The starting design is a helical minibinder of 86 residues that rests its first and third helices against a PadR-type transcription regulator (a PadR N-terminal domain-containing protein).

Target sequence: MDSQFKRGFLDACVLAILAAQDSYGYQIVRDAPPSLELSESTLYPVLRRLEKQGALTEYRSEHNGRLRKYYSITEQGRLQLREFVAERDAIDRLMDFIQKGAEQ

Starting design: SLAKMAKRLLKIAKKLAKKYGDKPAKKLYKEVKKLYKQIRKVVKDNPNLAGPVVQIALFMILYQMMELSIDFILAKRAKKAAKKNQ

Here is the predicted structure of the unmutated complex.
């Protein structure tokens, strides 16, 4: 899979996890589907990019007696996630193309 | 549902393998079947994941299945057009 396409799915996955609740790096990796092969080393560039885009913010909070960097989705991030999900409307058209192509 | 669409793609790939019977058609079916097994694993392994996260994972795999199928169809159309002109 092209790295640009994988980046879009990784961005959307992180935003979807944060849309459910604020989270921190290790927990985000745990919550991601294994098929994405997300790791802490691949996650932090995603978080940096999303923060630069204004899609999330960070704050420090305690978990299990340790200070951790938490991430929170912004209104801009929710819009970005919604727009990614809306692109799925093209799926029906692509399926129709494949179905008709297979019949010819 | 994305899982239903993936099953449709598997059936189409099987039909194409039967219709053409050549190496590219059999390869398409094999690859689409492999990706479909990944779809089933995601669904089975993630009953309690947030719906959007699971849906994005399924969409990623489905997109790969569609991309392979479209590439095959376009390659067959190009081959048919070239033969017609010779």
């Amino acid at each position: 899979m092209d790295s640009q396409f994988k980046r879009g799915f990784l961005d959307a996955c992180v935003l979807a996890i944060l849309a459910a609740q604020d989270s921190y790096g290790y927990q985000i990796v745990r919550d991601a589907p294994p098929s994405l092969e997300l790791s802490e080393s691949t996650l932090y560039p995603v978080l940096r990019r999303l923060e630069k885009q204004g899609a999330l913010t960070e704050y420090r909070s305690e978990h299990n007696g340790r200070l951790r960097k938490y991430y929170s989705i912004t209104e801009q991030g929710r819009l970005q996630l919604r727009e990614f999900v809306a692109e799925r409307d093209a799926i029906d058209r692509l399926m129709d193309f494949i179905q008709k192509g297979a019949e010819q | 549902s994305l899982a239903k669409m993936a099953k449709r793609l598997l059936k189409i790939a099987k039909k194409l393998a039967k219709k053409y019977g050549d190496k590219p058609a059999k390869k398409l079916y094999k690859e689409v079947k492999k990706l479909y097994k990944q779809i089933r694993k995601v669904v089975k392994d993630n009953p309690n994941l947030a719906g959007p996260v699971v849906q994005i994972a399924l969409f990623m795999i489905l997109y790969q299945m569609m991309e392979l199928s479209i590439d095959f169809i376009l390659a067959k159309r190009a081959k048919k057009a070239a033969k017609k002109n010779q």

Binder helix 3 supplies most of the interface. Its early turns meet the target's Phe9, Ala12, Ala16 and Pro33, and its later turns follow the target helix bearing Ile91, Leu94, Met95, Phe97 and Ile98. Binder helix 1 lies along that same, largely hydrophobic stretch. All structures and outcomes here are computed predictions, untested by experiment.

## Step 1: L9D and I12Q

Together, L9D and I12Q are predicted to be strongly deleterious. In binder helix 1, Leu9 touches the target's Met95 and Ile98, and Ile12 its Ile98 and Gln99. The variant cannot be placed reliably, probably because burying a charge and an amide against this greasy surface is costly. The starting design stays.

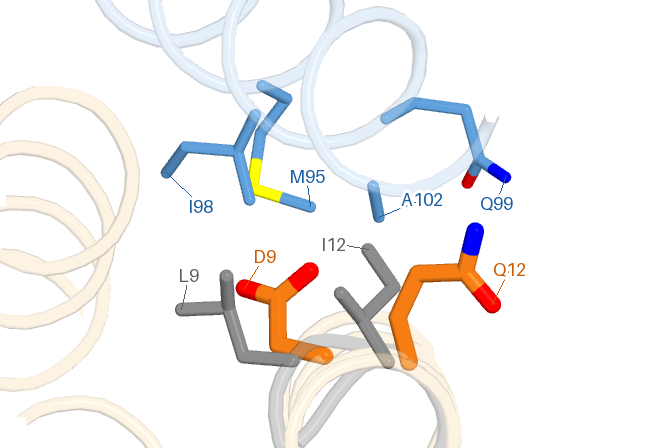
L9D and I12Q, overlaid on the earlier pose near target Met95, Ile98 and Gln99, with old side chains gray, new ones orange and target residues blue. These views use one predicted model apiece and draw its polar contacts as dashes; the text counts only contacts that most of the models share.

## Step 2: A57D and F59K

The helix 3 mutations A57D and F59K are predicted to stabilize the complex greatly. Binder Asp57 keeps alanine's contact with target Pro33 and adds a hydrogen bond to target Ser35. Binder Lys59 lies against the target's Phe9, Phe84 and Ile91, as phenylalanine did, while also hydrogen bonding to the target backbone at Phe84, Val85 and Glu87.

Lysine seems suited here because its hydrocarbon stem can pack while its amine reaches carbonyls at the end of a helix, though this step cannot divide the credit. The variant becomes the best design so far, the base for further mutations.

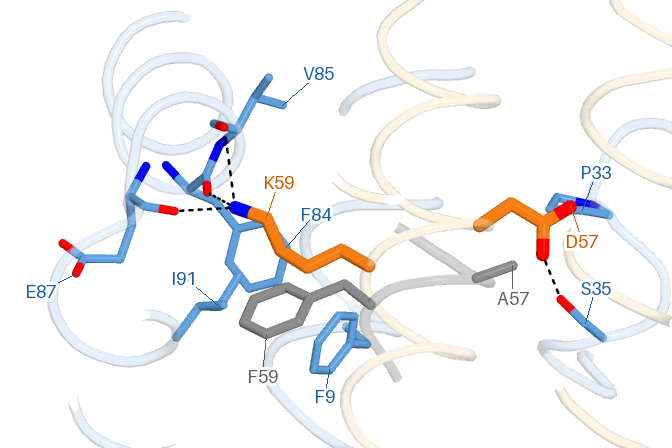
A57D and F59K with target Phe9, Pro33, Ser35, Phe84, Val85 and Glu87.

## Step 3: P52V

P52V is expected to hurt badly and is discarded. Valine in binder helix 3 keeps proline's contact with target Ala16 and adds target Leu81, while binder Ile56 loses target Val85. These small shifts do not explain so large a penalty.

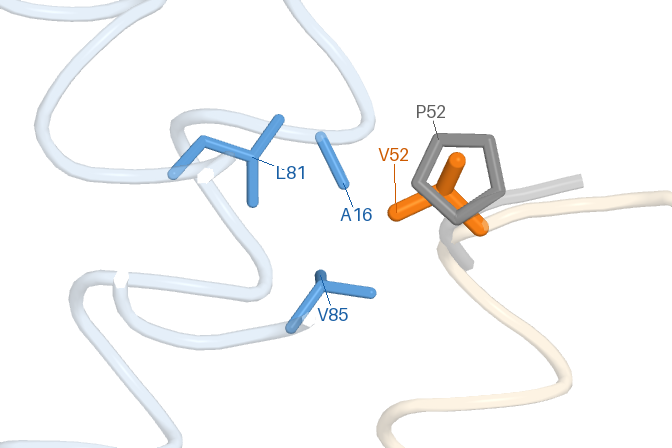
P52V beside target Ala16, Leu81 and Val85.

## Step 4: D57N and Y63Q

The pairing of D57N with Y63Q is predicted to be neutral and is not kept. Binder Asn57 still hydrogen bonds to target Ser35, suggesting that a negative charge is not essential there. Binder Gln63 retains tyrosine's contacts with the target's Phe5 and Phe9, but trades its Ile91 and Leu94 for Met1.

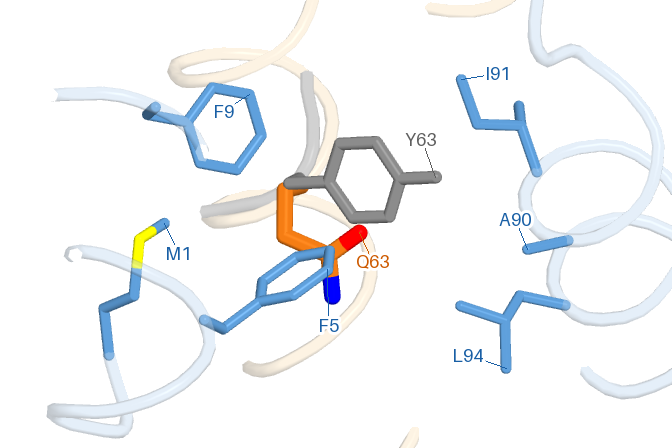
Y63Q among target Met1, Phe5, Phe9, Ile91 and Leu94.

## Step 5: M66V

M66V is predicted to destabilize the complex. From the middle of helix 3, binder Met66 spans the target's Ile91, Leu94, Met95 and Ile98, of which valine reaches only Leu94 and Ile98. Binder Lys59 also loses its bond to target Val85. The shorter side chain probably underfills this patch, and methionine stays.

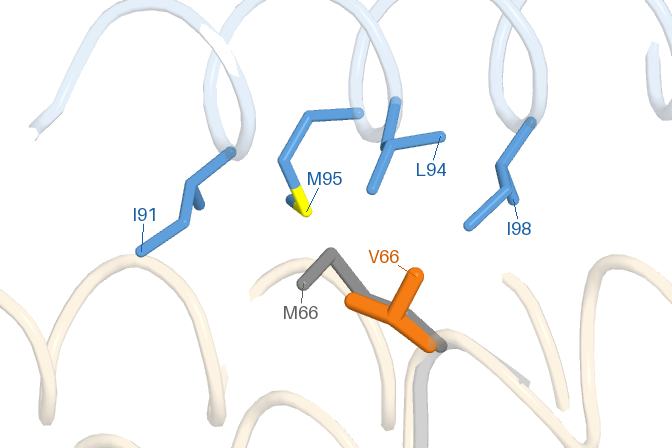
M66V facing target Ile91, Leu94, Met95 and Ile98.

## Step 6: L2Q and Q64Y

Combining L2Q and Q64Y is expected to hurt severely, so both are dropped. Binder Leu2 only grazes target Arg88 and Ile91, and binder Gln64 touches target Met1. No dependable arrangement emerges for the variant, which these modest contacts do not account for.

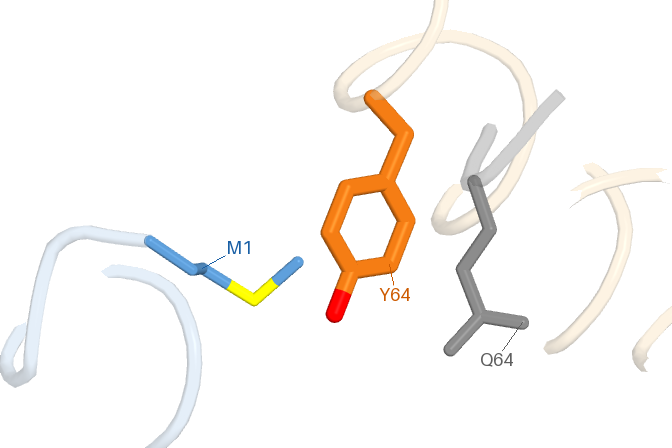
Q64Y near target Met1.

## Step 7: D57L

On its own, D57L is predicted to be highly deleterious. Leucine still touches target Pro33 but cannot hydrogen bond to target Ser35 through its side chain. Since asparagine kept that bond and was tolerated in step 4, a polar partner for the serine appears to matter. Binder Asp57 remains.

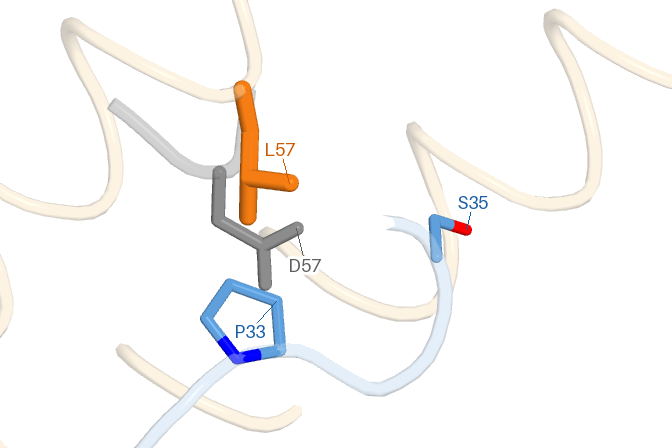
D57L next to target Pro33 and Ser35.

## Step 8: M5W and V53W

M5W and V53W are predicted to destabilize the complex sharply, and neither is retained. Binder Trp5 adds target Arg88 to methionine's contacts. Binder Trp53, however, loses valine's contact with target Ala16, and nearby binder Ile56 parts from target Cys13 and Val85. A bulky ring may be prying this end of helix 3 away, although the two mutations are not separated.

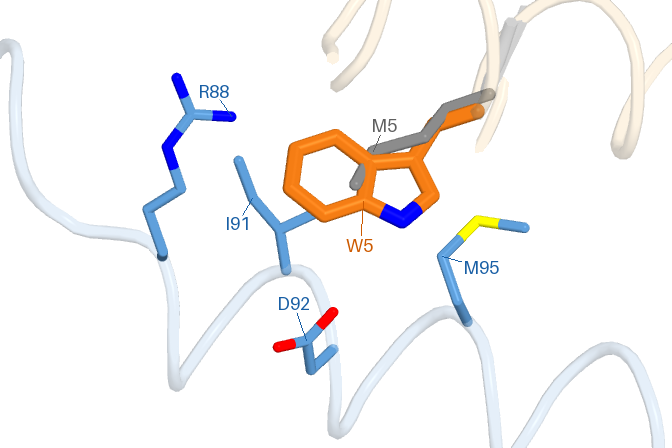
M5W with target Arg88, Ile91, Asp92 and Met95.

## Step 9: L9Y and I73R

A strongly deleterious effect is predicted for L9Y with I73R, and the pair is set aside. Binder Leu9 and Ile73 both touch target Ile98, with Ile73 also meeting target Phe97 and Gly101. The variant has no trustworthy placement; larger, more polar side chains may fit this hydrophobic surface poorly.

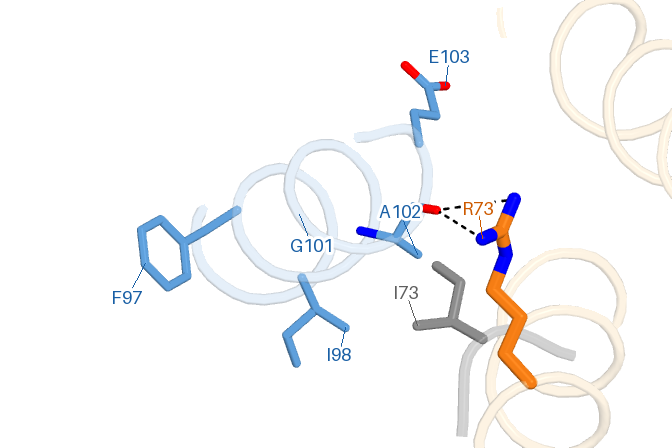
I73R near target Phe97, Ile98 and Gly101.

## Step 10: P52L and K59W

P52L plus K59W is expected to hurt and is not adopted. Binder Leu52 adds target Leu81, as valine did. Binder Trp59 makes broad contact, including target Val85, Glu87 and Arg88, but gives up lysine's hydrogen bonds to the backbone. Extra packing may be a poor substitute for those bonds, though losing the proline could also be responsible.

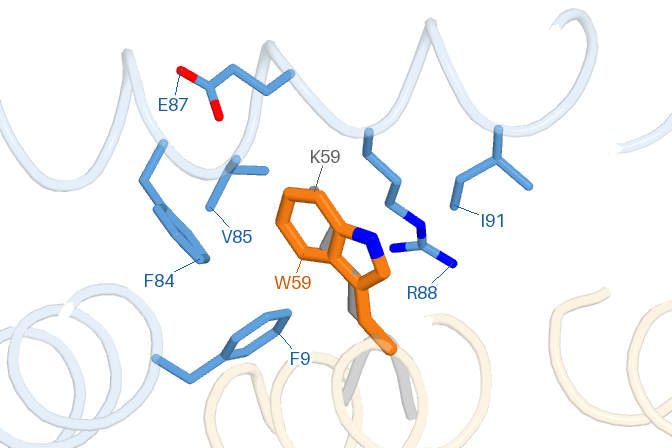
K59W among target Phe9, Phe84, Val85, Glu87, Arg88 and Ile91.

## Step 11: K4G and M60H

K4G and M60H are predicted to be beneficial, and both join the best design so far. Binder position 4 has no consistent contact with the target before or after. Like methionine, binder His60 touches the target's Met1, Phe9 and Leu36, but it leaves target Lys6 and hydrogen bonds to target Ser35. A ring that can both pack and bond is the likelier source of the gain, though it is not tested alone.

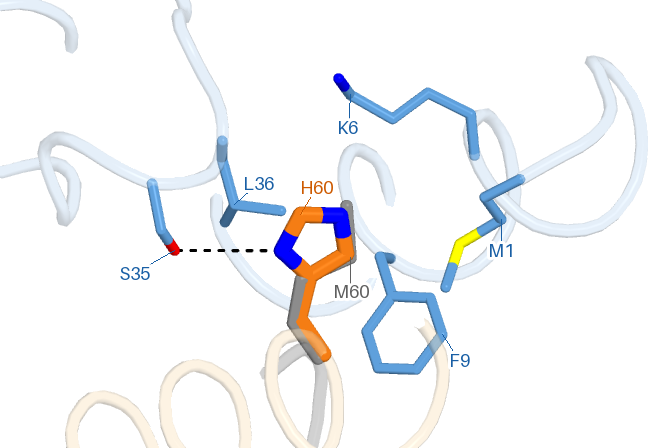
M60H with target Met1, Lys6, Phe9, Ser35 and Leu36.

## Step 12: E67R and I73R

E67R with I73R is predicted to destabilize the complex greatly and is rejected. Binder Glu67 hydrogen bonds to the backbone of target Met1, while binder Ile73 covers target Phe97 and Ile98. The variant finds no convincing position on the target. Either the charge reversal or the lost hydrophobic side chain could be the cause, and I73R was also part of the setback in step 9.

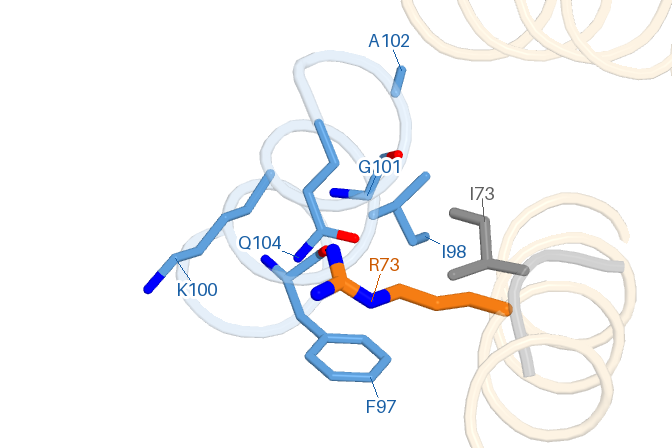
I73R alongside target Phe97, Ile98, Lys100 and Gly101.

## Step 13: L62R and E67D

L62R and E67D are expected to hurt a great deal, so neither carries forward. Binder Leu62 rests against target Ile91, and binder Glu67 reaches target Met1. The new contacts are uncertain because the variant cannot be positioned reliably. Arginine may bring charge into a nonpolar spot, and aspartate may be too short to keep glutamate's hydrogen bond.

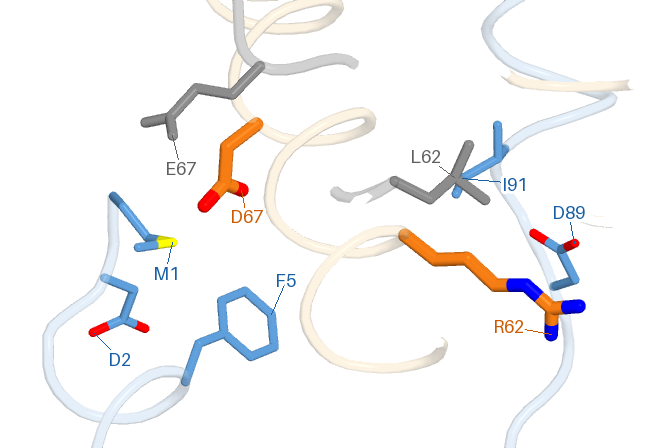
L62R and E67D with target Met1, Asp2, Phe5, Asp89 and Ile91.

## Step 14: R8K and Q55H

The prediction for R8K and Q55H is neutral, leaving the best design so far unchanged. Binder Lys8 touches target Met95 as arginine did. Binder His55 hydrogen bonds to the backbone of target Val85, a residue glutamine only brushed, but binder Lys59 loses its own bond there. The gain and loss may cancel.

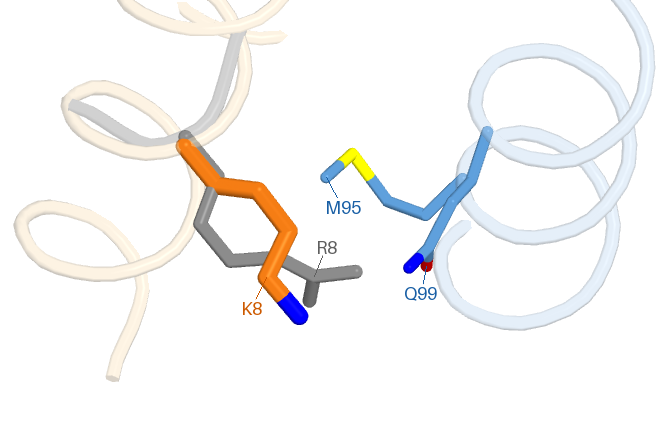
R8K beside target Met95 and Gln99.

## Step 15: S69L

S69L is expected neither to help nor to hurt, and serine stays. Both side chains at this helix 3 position touch only target Ile98. The binder already surrounds that residue, so more hydrophobic bulk may have little left to cover.

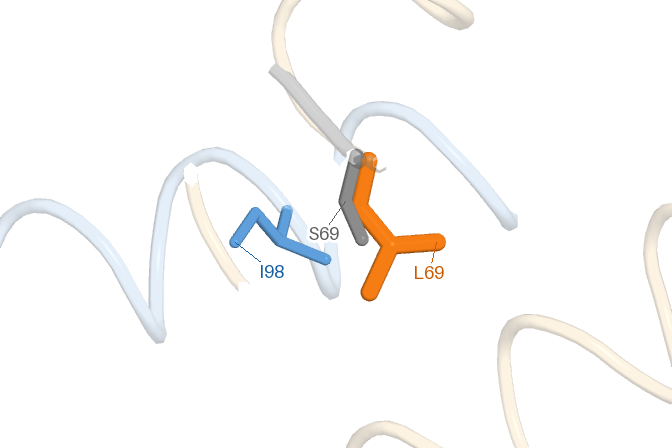
S69L next to target Ile98.

## Step 16: K59R

K59R is predicted to be deleterious and is not kept. Arginine preserves the charge and the backbone bonds to target Val85 and Glu87, but loses the bond to target Phe84 and the packing against target Phe84 and Ile91. Lysine's slimmer tip apparently fits better than a broad guanidinium group.

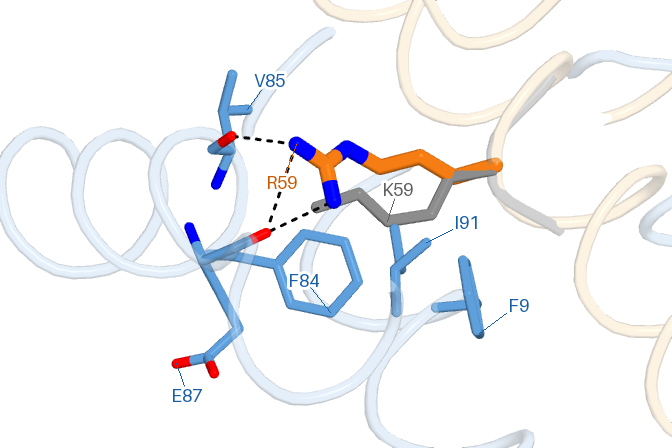
K59R among target Phe9, Phe84, Val85, Glu87 and Ile91.

## Step 17: K59W and Y63M

Together, K59W and Y63M are predicted to destabilize the complex severely, and both are discarded. Binder Trp59 again lacks lysine's hydrogen bonds. Binder Met63 keeps target Phe9 and Leu94 but loses tyrosine's contact with target Ile91. Both losses may contribute.

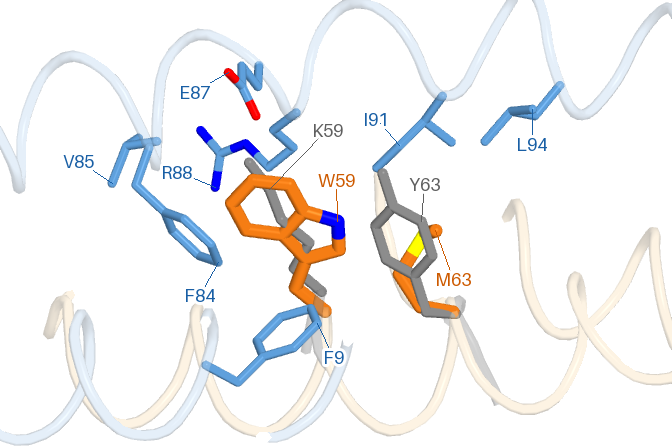
K59W and Y63M with target Phe9, Phe84, Glu87, Ile91 and Leu94.

## Step 18: D57A and K59F

D57A and K59F, which restore the starting residues, are expected to hurt greatly. Contacts with the target's Pro33, Phe9, Phe84 and Ile91 survive, but the hydrogen bonds from both positions vanish, and binder Tyr63 loses target Ile91 and Leu94. This mirrors step 2 and again suggests that the polar contacts matter. The binder keeps Asp57 and Lys59.

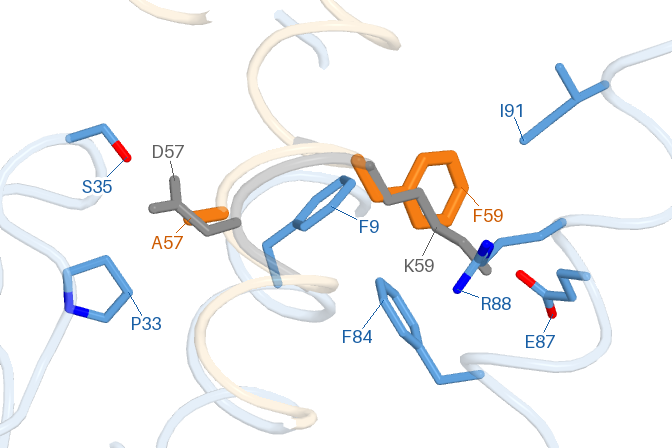
D57A and K59F with target Phe9, Pro33, Ser35, Phe84 and Ile91.

## Step 19: I56V

I56V is predicted to stabilize the complex and is kept. Valine, one carbon smaller, preserves this helix 3 position's contacts with the target's Ala12, Cys13 and Phe84 and gives up its Val85. It may sit more comfortably in a tight space, but the contacts alone do not explain the gain.

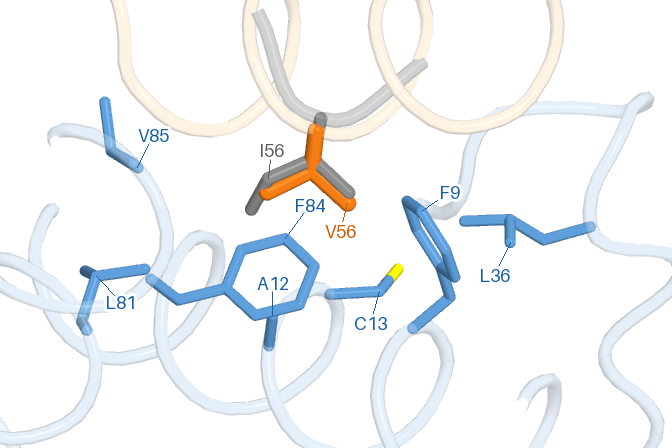
I56V among target Ala12, Cys13, Phe84 and Val85.

## The resulting design

The best design overall carries K4G, I56V, A57D, F59K and M60H. It is predicted to be far better than the start, and its interface is modelled with confidence.

Final sequence: SLAGMAKRLLKIAKKLAKKYGDKPAKKLYKEVKKLYKQIRKVVKDNPNLAGPVVQVDLKHILYQMMELSIDFILAKRAKKAAKKNQ

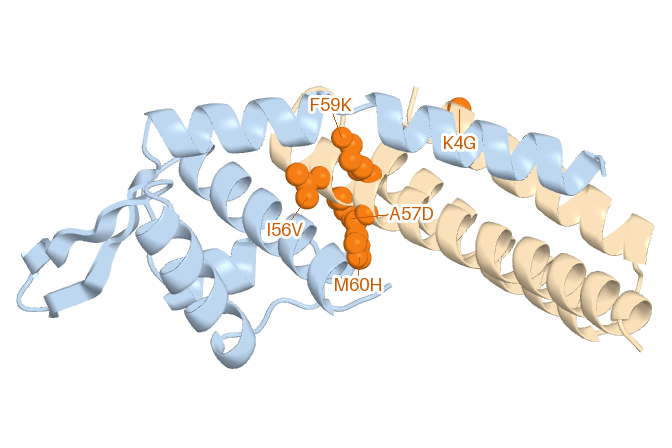
The whole final complex, with the target pale blue, the binder pale orange and side chains that differ from the start as orange spheres.

## What this target wants

The predictions favor a hydrophobic binder face along the target helix from Ile91 to Ile98, built from binder Leu9, Ile12, Leu62, Met66, Ile70 and Ile73. The clearest evidence is at position 66, where long methionine is preferred to valine. Support for the others comes from paired mutations or, for Ile70, from contacts alone.

Beside that face, they favor well-placed hydrogen bonds. Binder position 57 suits aspartate, or perhaps asparagine, as a partner for target Ser35, and histidine at binder position 60 appears to serve the same serine. Binder position 59 does best with lysine, which both packs and reaches the target backbone at Phe84, Val85 and Glu87. Early in binder helix 3, compact Pro52 and Val56 are preferred.

The predictions argue against adding charge to the hydrophobic face, crowding the start of helix 3, or trading the hydrogen bonds at binder positions 57 and 59 for nonpolar bulk.